# Fitting an antibody to a RelE/ParE family toxin

This site poses a problem of mixed chemistry. Aromatic and aliphatic side chains lie among charged and polar ones, across helices, strands and loops, so a binder must cover the greasy groups without stranding the polar ones. The target is a type II toxin-antitoxin system RelE/ParE family toxin from Yokenella regensburgei, and the binder is an antibody Fv.

Target sequence: MMKYLSFIETPLFSRDRHSVMEEDEFQELQSYLLEHHEHGYVIAGTGGCQKIRWSRRNVAGKRGGIRVIYYVRLCSEKIYLLMVYPKNVKDDLTEKEKQAIAKVIHTLR

Starting antibody: VH: QVQLVQSGAEVKKPGSSVKVSCKASGGSFSRYVISWVRQAPGQGLEWMGGIFPNVDGTNYAQKFQGRVTITADESTSTAYMELSSLRSEDTAVYYCAREKLRLGSNRLDYWGRGTLVTVSS VL: DIQMTQSPSTLSASVGDRVTITCRASEGILDQLAWYQQKPGKAPKLLIYKADTLQSGVPSRFSGSRSGTEFTLTISSLQPDDFATYYCQQHLRTPRTFGGGTKVEIK

Here is the predicted structure of the unmutated complex.
């Protein structure tokens, strides 16, 4: 029998999510992750965090792209939502940011 | 408006099984987690398990593993909880409840009215 | 399993009083704590989730706070409708677990 996963938001994610998507679109993102979380790009140096690209419904064209950084912990049935940001604000995580994420991930055990 | 309608009270003998239903109306069934929580007379609340019908996924409290089976029927928007090998300490009100935002977080913002199951000889 | 120790078990108060209920988790649960209100013969009602976030439609006299593994529900000015039993619940780990409850009674 398959187990279902549930979400944990960091304070950073919760704050920034409100500036980049509405509640109903956030629910669409969550539904996507419940079914397709395995398809995210693994970010080296973070202890297994993943990134997906999301196209915002209310921001037309290629400039509507955002990035969602998350971590799946199957043993606790959780998807941790770590960061969300528009592509035009930030493209890739720095090494310092990756190390900070890895440290956070280690403490979530 | 979301409503969860549960089946009626039942009286059972020790060693038998009970199957309680929880019909959802006023919303999309397959996108919500349905959890089961029981409350013995004069006692607190005890989470038993839940189901996410979208992926037919279940989580169970270890205490009930092997005795409880939670299922869902999307065509009727109904979740079921079956508890087997009943004992007198299984006498309780059994609630179904669901997550408000389809988030799968297991915080329970819509509750059924409860189903009393009495187990006596 | 994560044990949720709730105190006090019973509390007598008058309308207008400030009421504080405490819940302690046996291990770290981040902010993954909800508060429920239950009246006799009724299903529980969600008040607060993620430790301090007020559920829609819940009066602002209810608030929640967290210090480490200790969580507090506060009713700033008790109303007649608030006489009930209150439960905390952690929603981080399986199985989800509830505190033992705090019955708030008329003094």
């Amino acid at each position: 029998m398959m187990k279902y996963l549930s979400f944990i938001e960091t304070p950073l994610f919760s704050r920034d999510r409100h500036s980049v998507m509405e509640e109903d679109e956030f629910q669409e993102l969550q539904s996507y992750l419940l079914e397709h979380h395995e398809h995210g790009y693994v970010i080296a140096g973070t202890g297994g965090c993943q990134k997906i690209r999301w196209s915002r419904r209310n921001v037309a064209g290629k400039r509507g792209g955002i990035r969602v950084i998350y971590y799946v912990r199957l043993c606790s049935e959780k998807i941790y939502l770590l960061m969300v940001y528009p592509k035009n604000v930030k493209d890739d995580l720095t090494e310092k940011e990756k190390q900070a994420i890895a440290k956070v991930i280690h403490t979530l055990r | 408006q979301v409503q969860l309608v549960q089946s009626g009270a039942e009286v059972k003998k020790p060693g038998s099984s009970v199957k309680v239903s929880c019909k959802a109306s006023g919303g999309s069934f397959s996108r919500y987690v349905i959890s089961w929580v029981r409350q013995a007379p004069g006692q607190g609340l005890e989470w038993m398990g839940g189901i996410f019908p979208n992926v037919d996924g279940t989580n169970y409290a270890q205490k009930f593993q092997g005795r409880v089976t939670i299922t869902a029927d999307e065509s009727t928007s109904t979740a079921y909880m079956e508890l087997s090998s009943l004992r007198s300490e299984d006498t309780a009100v059994y609630y179904c409840a669901r997550e408000k935002l389809r988030l799968g977080s297991n915080r329970l913002d819509y509750w059924g009215r409860g189903t009393l199951v009495t187990v006596s000889s | 399993d994560i044990q949720m120790t709730q105190s006090p078990s019973t509390l007598s108060a008058s309308v207008g009083d400030r009421v504080t209920i405490t819940c302690r988790a046996s291990e770290g649960i981040l902010d993954q704590l909800a508060w429920y209100q239950q009246k006799p013969g009724k299903a529980p009602k969600l008040l607060i989730y993620k430790a301090d976030t007020l559920q829609s439609g819940v009066p602002s006299r209810f608030s929640g706070s967290r210090s480490g593994t200790e969580f507090t529900l506060t009713i700033s000015s008790l109303q007649p409708d608030d006489f009930a039993t209150y439960y905390c619940q952690q929603h981080l780990r399986t199985p989800r677990t509830f505190g033992g409850g705090t019955k708030v009674e008329i003094k």

Every structure and binding effect described here is a computed prediction, not a measurement. Numbering runs sequentially along each chain. Antibody residues are marked heavy or light, and each mutant is compared with the reference, the best design so far.

## Heavy G57->W and T58->L

Can CDR-H2 take two bulkier residues? Heavy G57 grazes target M2, K3 and Y4, while heavy T58 rests on target M1 and hydrogen-bonds to M2, backbone to backbone.

The mutant comes out far behind in the prediction, with no reliable bound structure. Added bulk may disturb the backbone pairing, though either mutation could be responsible.

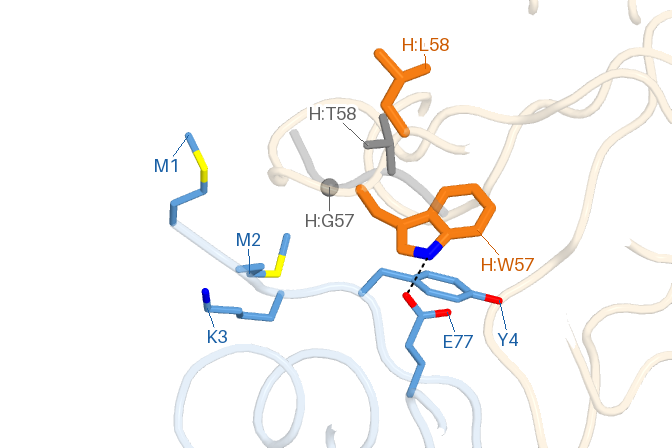
Heavy G57->W and T58->L near target M1, M2, K3 and Y4, with old side chains gray, new ones orange and target residues blue. Throughout, dashed lines are the polar contacts of just the one model drawn; the text goes by what most predictions agree on, which may be fewer bonds.

## Heavy N59->V and L103->S

What happens when polar and nonpolar trade places? Heavy N59 lies against target K3, Y4 and E77 and hydrogen-bonds to the Y4 backbone. Heavy L103, in CDR-H3, brushes target Q30.

Binding is much less likely, by the model, and no dependable pose emerges. Valine cannot make asparagine's side-chain hydrogen bond, but the serine may also contribute.

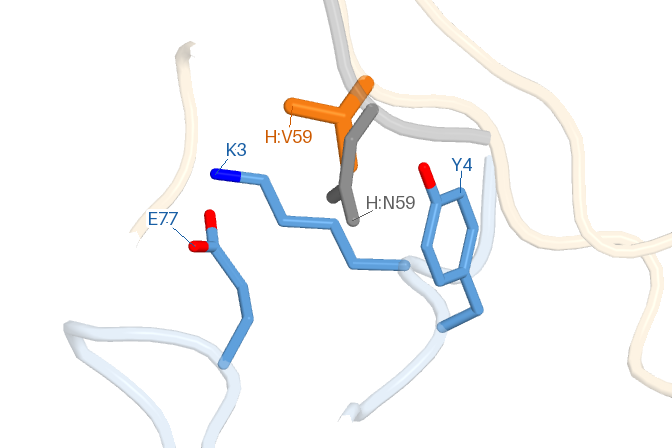
Heavy N59->V, overlaid on the earlier pose, beside target K3, Y4 and E77.

## Heavy T58->D and light L92->G

Do side chains matter where backbones make the bonds? Heavy T58 pairs with target M2 and touches M1. The backbone of light L92, in CDR-L3, bonds to target K78.

This pair falls far behind in the prediction and cannot be placed with confidence. Aspartate puts charge beside a methionine and glycine may loosen the loop; their effects cannot be separated.

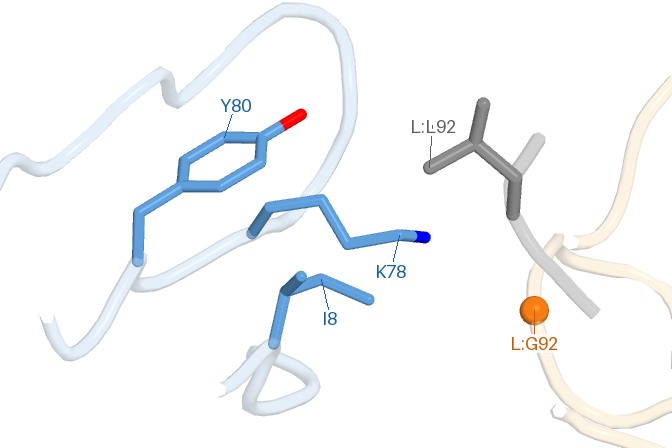
Light L92->G near target I8, K78 and Y80.

## Heavy N54->F

Does an aromatic ring suit this CDR-H2 position? Heavy N54 only skims target E35.

The mutant comes out ahead in the prediction and becomes the reference. Heavy F54 lies across target S31, L34 and E35, and heavy V55 gains contact with target Y4. The ring probably covers helix surface that asparagine leaves exposed.

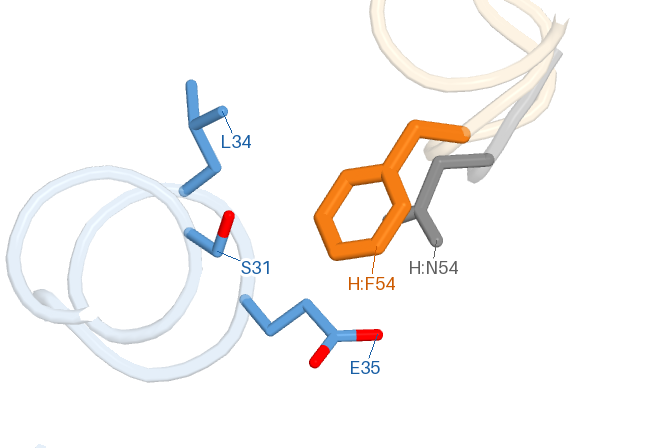
Heavy N54->F beside target S31, L34 and E35.

## Heavy L103->P

How does CDR-H3 respond to proline here? Heavy L103 has only glancing contact with target E9 and Q30.

By the model, the mutant is far less likely to bind, and its pose is uncertain. Such faint contacts do not explain the drop; proline may distort the loop.

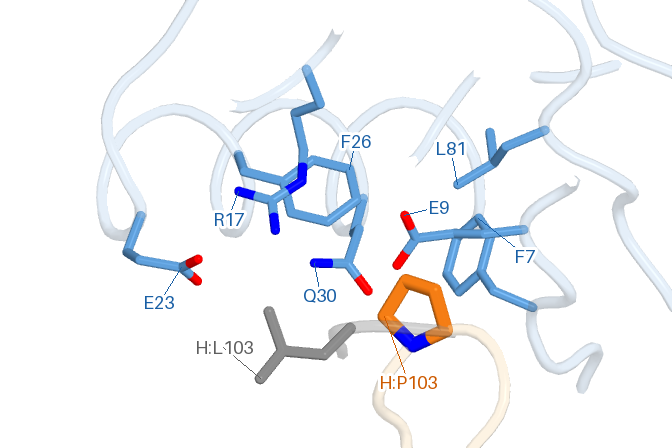
Heavy L103->P among target F7, E9, F26 and Q30.

## Light H91->Y

What does a larger ring do in CDR-L3? Light H91 bonds to target K78 through its backbone.

The prediction comes out about level, so histidine stays. Tyrosine keeps the bond, as a backbone interaction allows, while light R93 ends up near the likewise positive target R73.

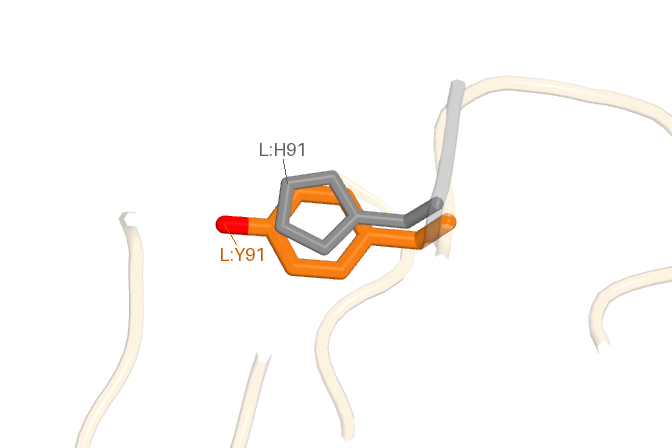
Light H91->Y, with no target residue close enough to draw.

## Heavy D56->S

Does this CDR-H2 charge matter? Heavy D56 scarcely reaches target M2.

Predicted binding is essentially unchanged, and the reference stands. Serine is just as peripheral, suggesting that the charge does little. Light R93 again approaches target R73.

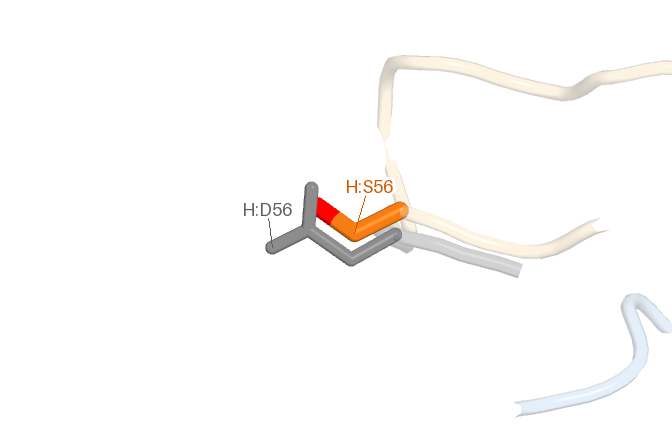
Heavy D56->S, with no target residue near enough to show.

## Heavy F54->N and D56->G

What if both CDR-H2 side chains shrink? Heavy F54 covers target S31, L34 and E35, and heavy D56 grazes target M2.

The mutant comes out behind in the prediction. Neither new residue holds a steady contact, and heavy V55 trades target Y4 for M2 and E35. Losing the ring is the likely cause, given its earlier gain, though glycine may contribute.

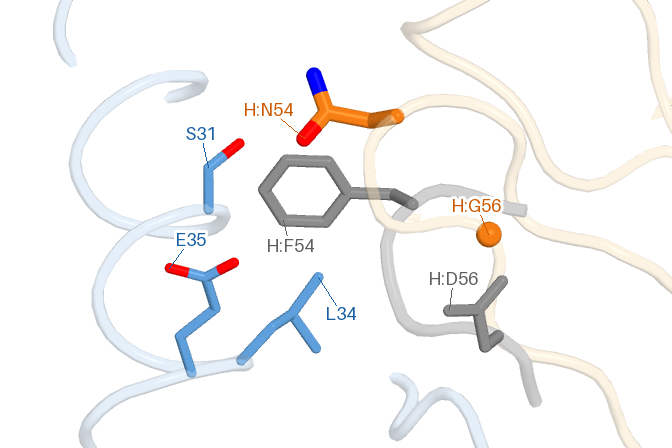
Heavy F54->N and D56->G near target S31, L34 and E35.

## Heavy F52->Y

What does one added hydroxyl do? Heavy F52, in CDR-H2, sits against target Y4 and L34.

It makes binding less likely, by the model. Tyrosine keeps both contacts, but heavy F54 loses target L34. The longer, more polar side chain may crowd this greasy patch.

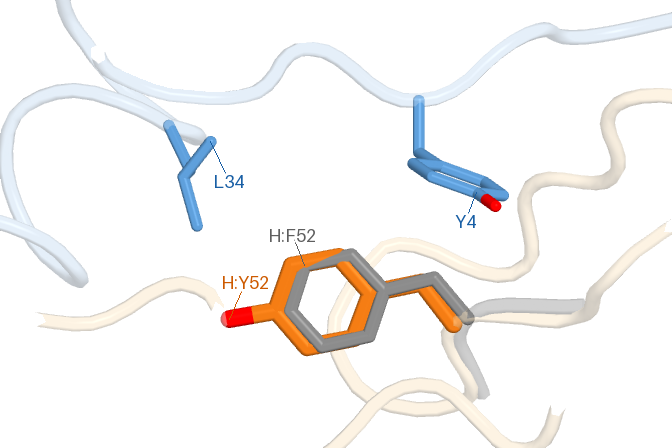
Heavy F52->Y beside target Y4 and L34.

## Heavy F52->W

How does a double ring fare there? The phenylalanine it replaces touches target Y4 and L34.

This mutant trails the reference in the prediction. Tryptophan additionally reaches target Q27 and Q30, and the heavy S30 backbone bonds to Q27. However, heavy F54 shifts from target L34 and E35 to Q27 and E28, and heavy V55 loses target Y4. The bulk seems to displace useful packing.

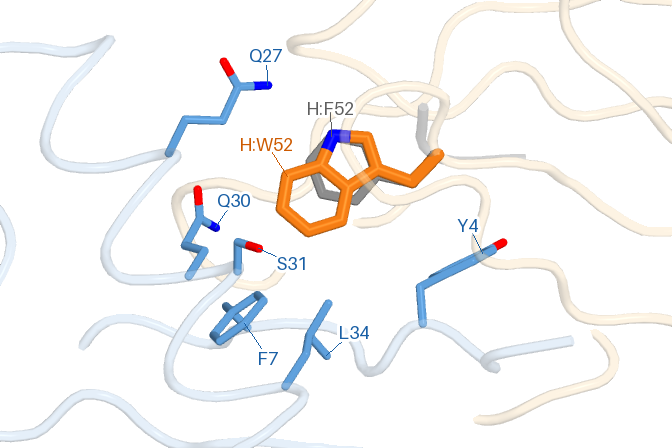
Heavy F52->W with target Y4, Q27, Q30 and L34, the old binder overlaid on the new pose.

## Light R93->Y

What follows from exchanging a charge for a ring? Light R93, in CDR-L3, just brushes target S76.

The mutant is about as likely to bind, by the model, and is not kept. Tyrosine meets target S76 and R109, light E27 forms a salt bridge with R109, and light L92 reaches target I8. Light H91 loses its bond to target K78, so gains and losses may cancel.

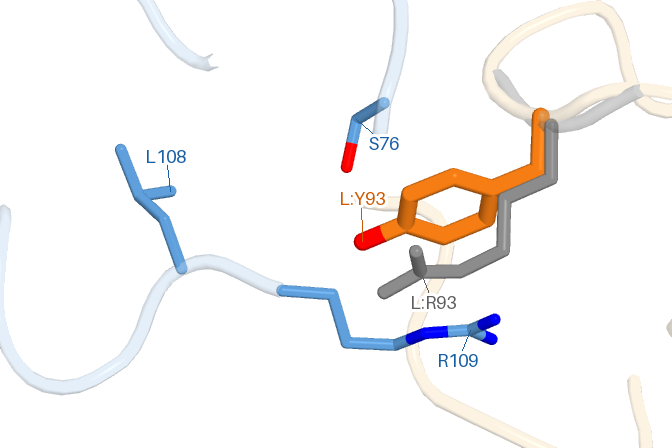
Light R93->Y near target S76, L108 and R109.

## Heavy N106->P and light L92->V

Can both CDR3 loops be stiffened? Heavy N106 hydrogen-bonds to target S6, and the light L92 backbone to target K78.

The prediction puts the mutant far behind, without a trustworthy complex. Proline cannot donate a hydrogen bond and branched valine may strain its loop, but neither is tested alone.

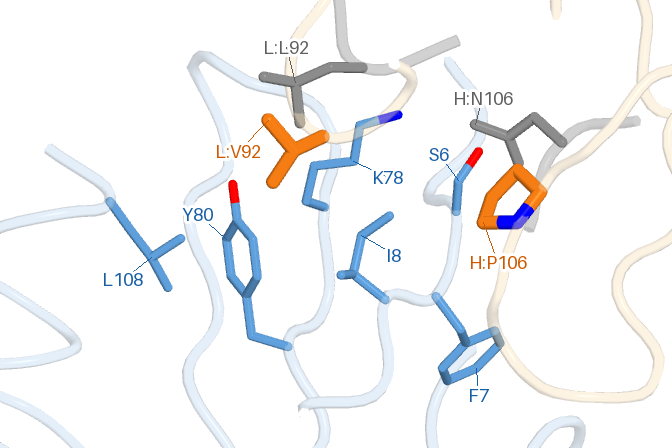
Light L92->V and heavy N106->P near target S6, F7, I8 and K78.

## Heavy F54->T

How does a small, branched side chain compare with the ring? Heavy F54 spans target S31, L34 and E35.

Threonine comes out behind in the prediction. It only grazes target E35, and heavy V55 again leaves target Y4 for M2 and E35. Like asparagine, it seems too small and polar to cover the helix.

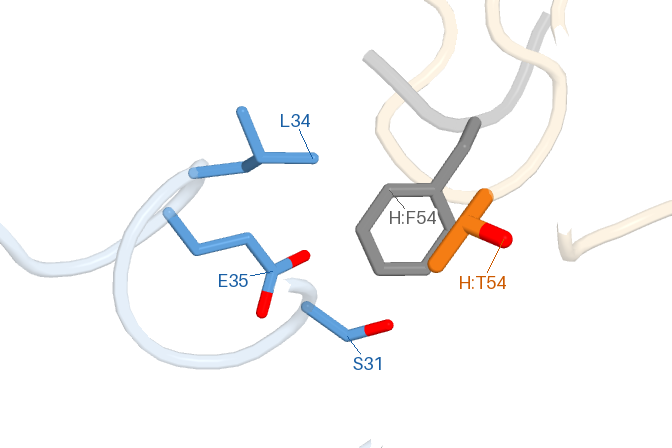
Heavy F54->T beside target S31, L34 and E35.

## Heavy R102->P and light R96->K

What comes of replacing two arginines? Heavy R102, in CDR-H3, now barely meets target Q30. Light R96, in CDR-L3, sits near the like charge of target K78.

This mutant is more likely to bind, by the model, and both mutations enter the reference. Proline nestles against target Q30, while lysine brushes target Y4 and S6 and no longer lies close to K78. Better packing, reduced repulsion or both could explain the gain.

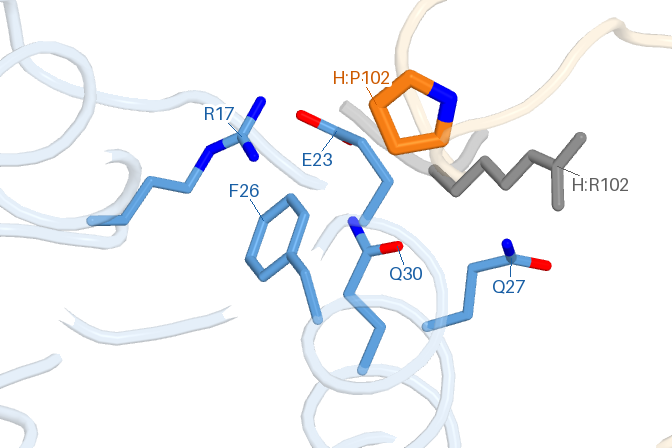
Heavy R102->P near target F26, Q27 and Q30.

## Heavy F52->L

What does an aliphatic side chain do here? Heavy F52 still contacts target Y4 and L34.

Leucine comes out ahead in the prediction and is carried forward. It keeps both contacts, and heavy L103 gains target F7. Taken with tyrosine and tryptophan, this suggests a tight space suited to a compact hydrophobic residue.

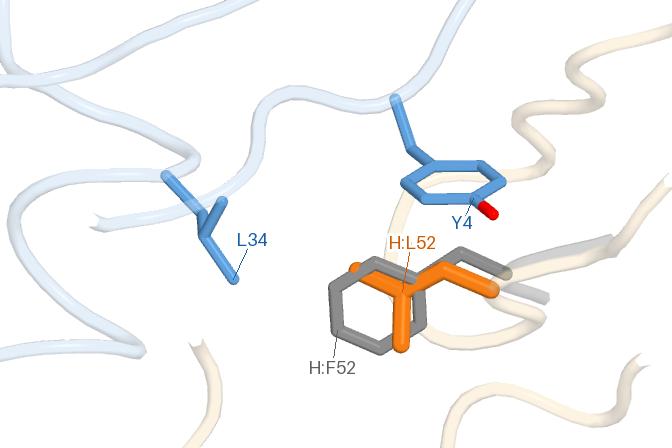
Heavy F52->L beside target Y4 and L34.

## Light H91->L

Does leucine suit this CDR-L3 position? The light H91 backbone bonds to target K78.

By the model, binding becomes less likely. The bond survives, heavy Y60 reaches target M1 and heavy L103 packs against target Q30, but light K96 approaches target K78. That repulsion may matter, or the loop may prefer a ring, since tyrosine is tolerated.

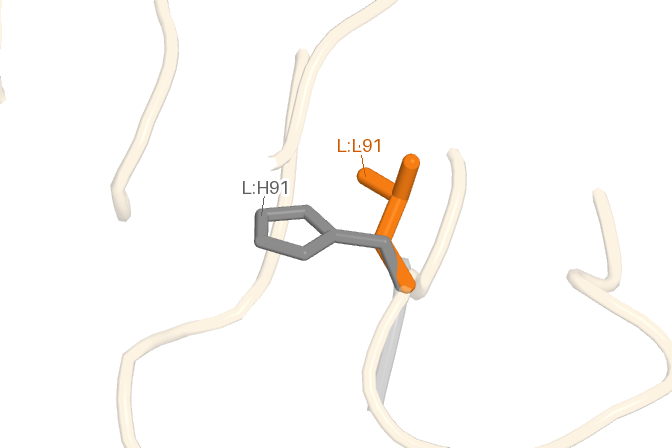
Light H91->L, with no target residue within drawing range.

## Heavy L103->P beside P102

How does this proline behave in the altered loop? Heavy L103 now rests on target F7 and makes a backbone hydrogen bond to target Q30.

The mutant falls behind in the prediction. Proline touches Q30 but loses that bond and F7, while heavy P102 loses target F26 and heavy V55 loses target Y4. Heavy N106 gains a bond to target S6, and light K96 pairs with target E77 but nears K78. In both settings, proline probably imposes an unsuitable backbone shape.

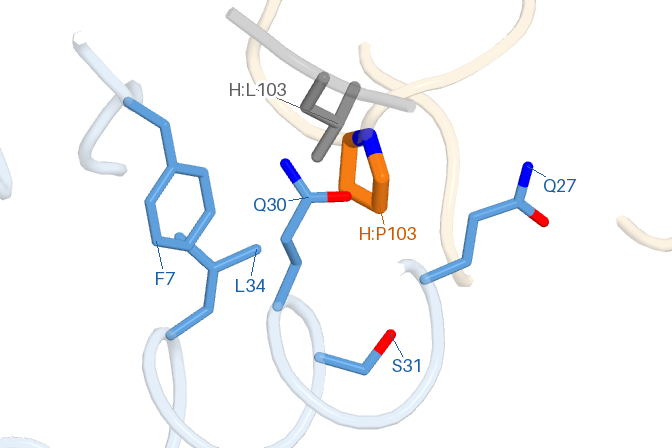
Heavy L103->P among target F7, Q27, Q30 and L34.

## Heavy G50->Y and light Q32->D

What do an added ring and an added charge bring? Heavy G50, in CDR-H2, skims target Y4. Light Q32, in CDR-L1, leans on target I8.

The mutant is much less likely to bind, by the model, and has no convincing pose. Tyrosine may clash with target Y4, or aspartate may sit poorly against isoleucine.

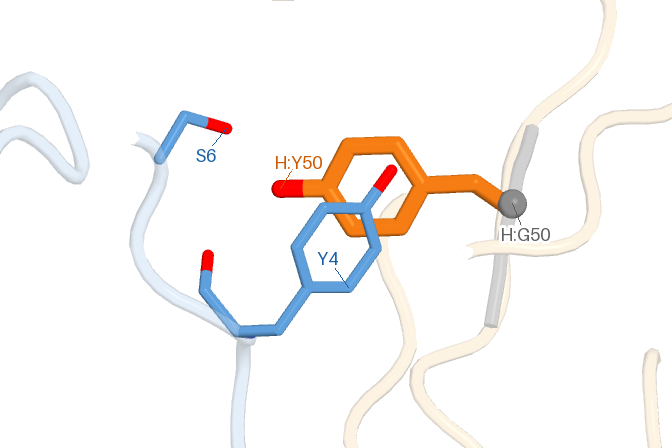
Heavy G50->Y, overlaid on the earlier pose, near target Y4 and S6.

## The resulting design

The best design carries heavy F52->L, N54->F and R102->P with light R96->K. It comes out far ahead of the start in the prediction, with a confidently modelled interface.

Final antibody: VH: QVQLVQSGAEVKKPGSSVKVSCKASGGSFSRYVISWVRQAPGQGLEWMGGILPFVDGTNYAQKFQGRVTITADESTSTAYMELSSLRSEDTAVYYCAREKLPLGSNRLDYWGRGTLVTVSS VL: DIQMTQSPSTLSASVGDRVTITCRASEGILDQLAWYQQKPGKAPKLLIYKADTLQSGVPSRFSGSRSGTEFTLTISSLQPDDFATYYCQQHLRTPKTFGGGTKVEIK

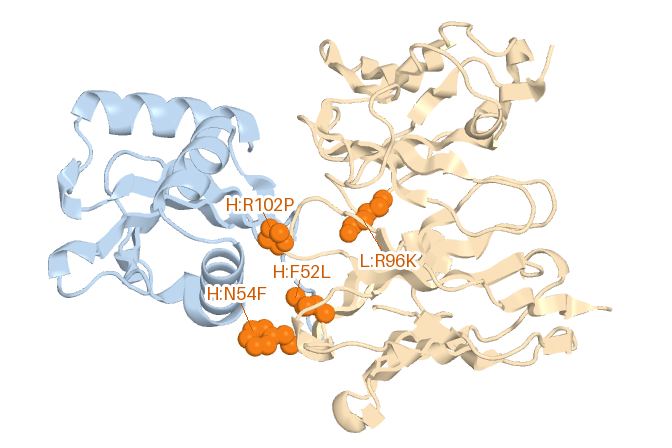
The final complex, with the target pale blue, the binder pale orange and side chains that differ from the start as orange spheres.

## What this target wants

The predictions favor hydrophobic cover for target Y4 and L34: compact leucine at heavy 52, phenylalanine at heavy 54, and heavy V33 and V55 alongside. In CDR-H3, the favored arrangement sets heavy L101 on target Q27, P102 on target F26 and L103 on target F7.

Hydrogen bonds frame this packing. Heavy T58 and N59 hold the backbone of target M2 and Y4, the light H91 and L92 backbones engage target K78, and light T94 bonds to target E77. Heavy 56 and light 93 appear more forgiving.

The predictions argue against larger rings at heavy 52, small polar residues at heavy 54, proline at heavy 103 and leucine at light 91. More tentatively, they favor keeping positive charge away from target K78 and leaving heavy G50, G57, T58, N59 and N106 and light Q32 and L92 alone, although these are changed only in paired mutations.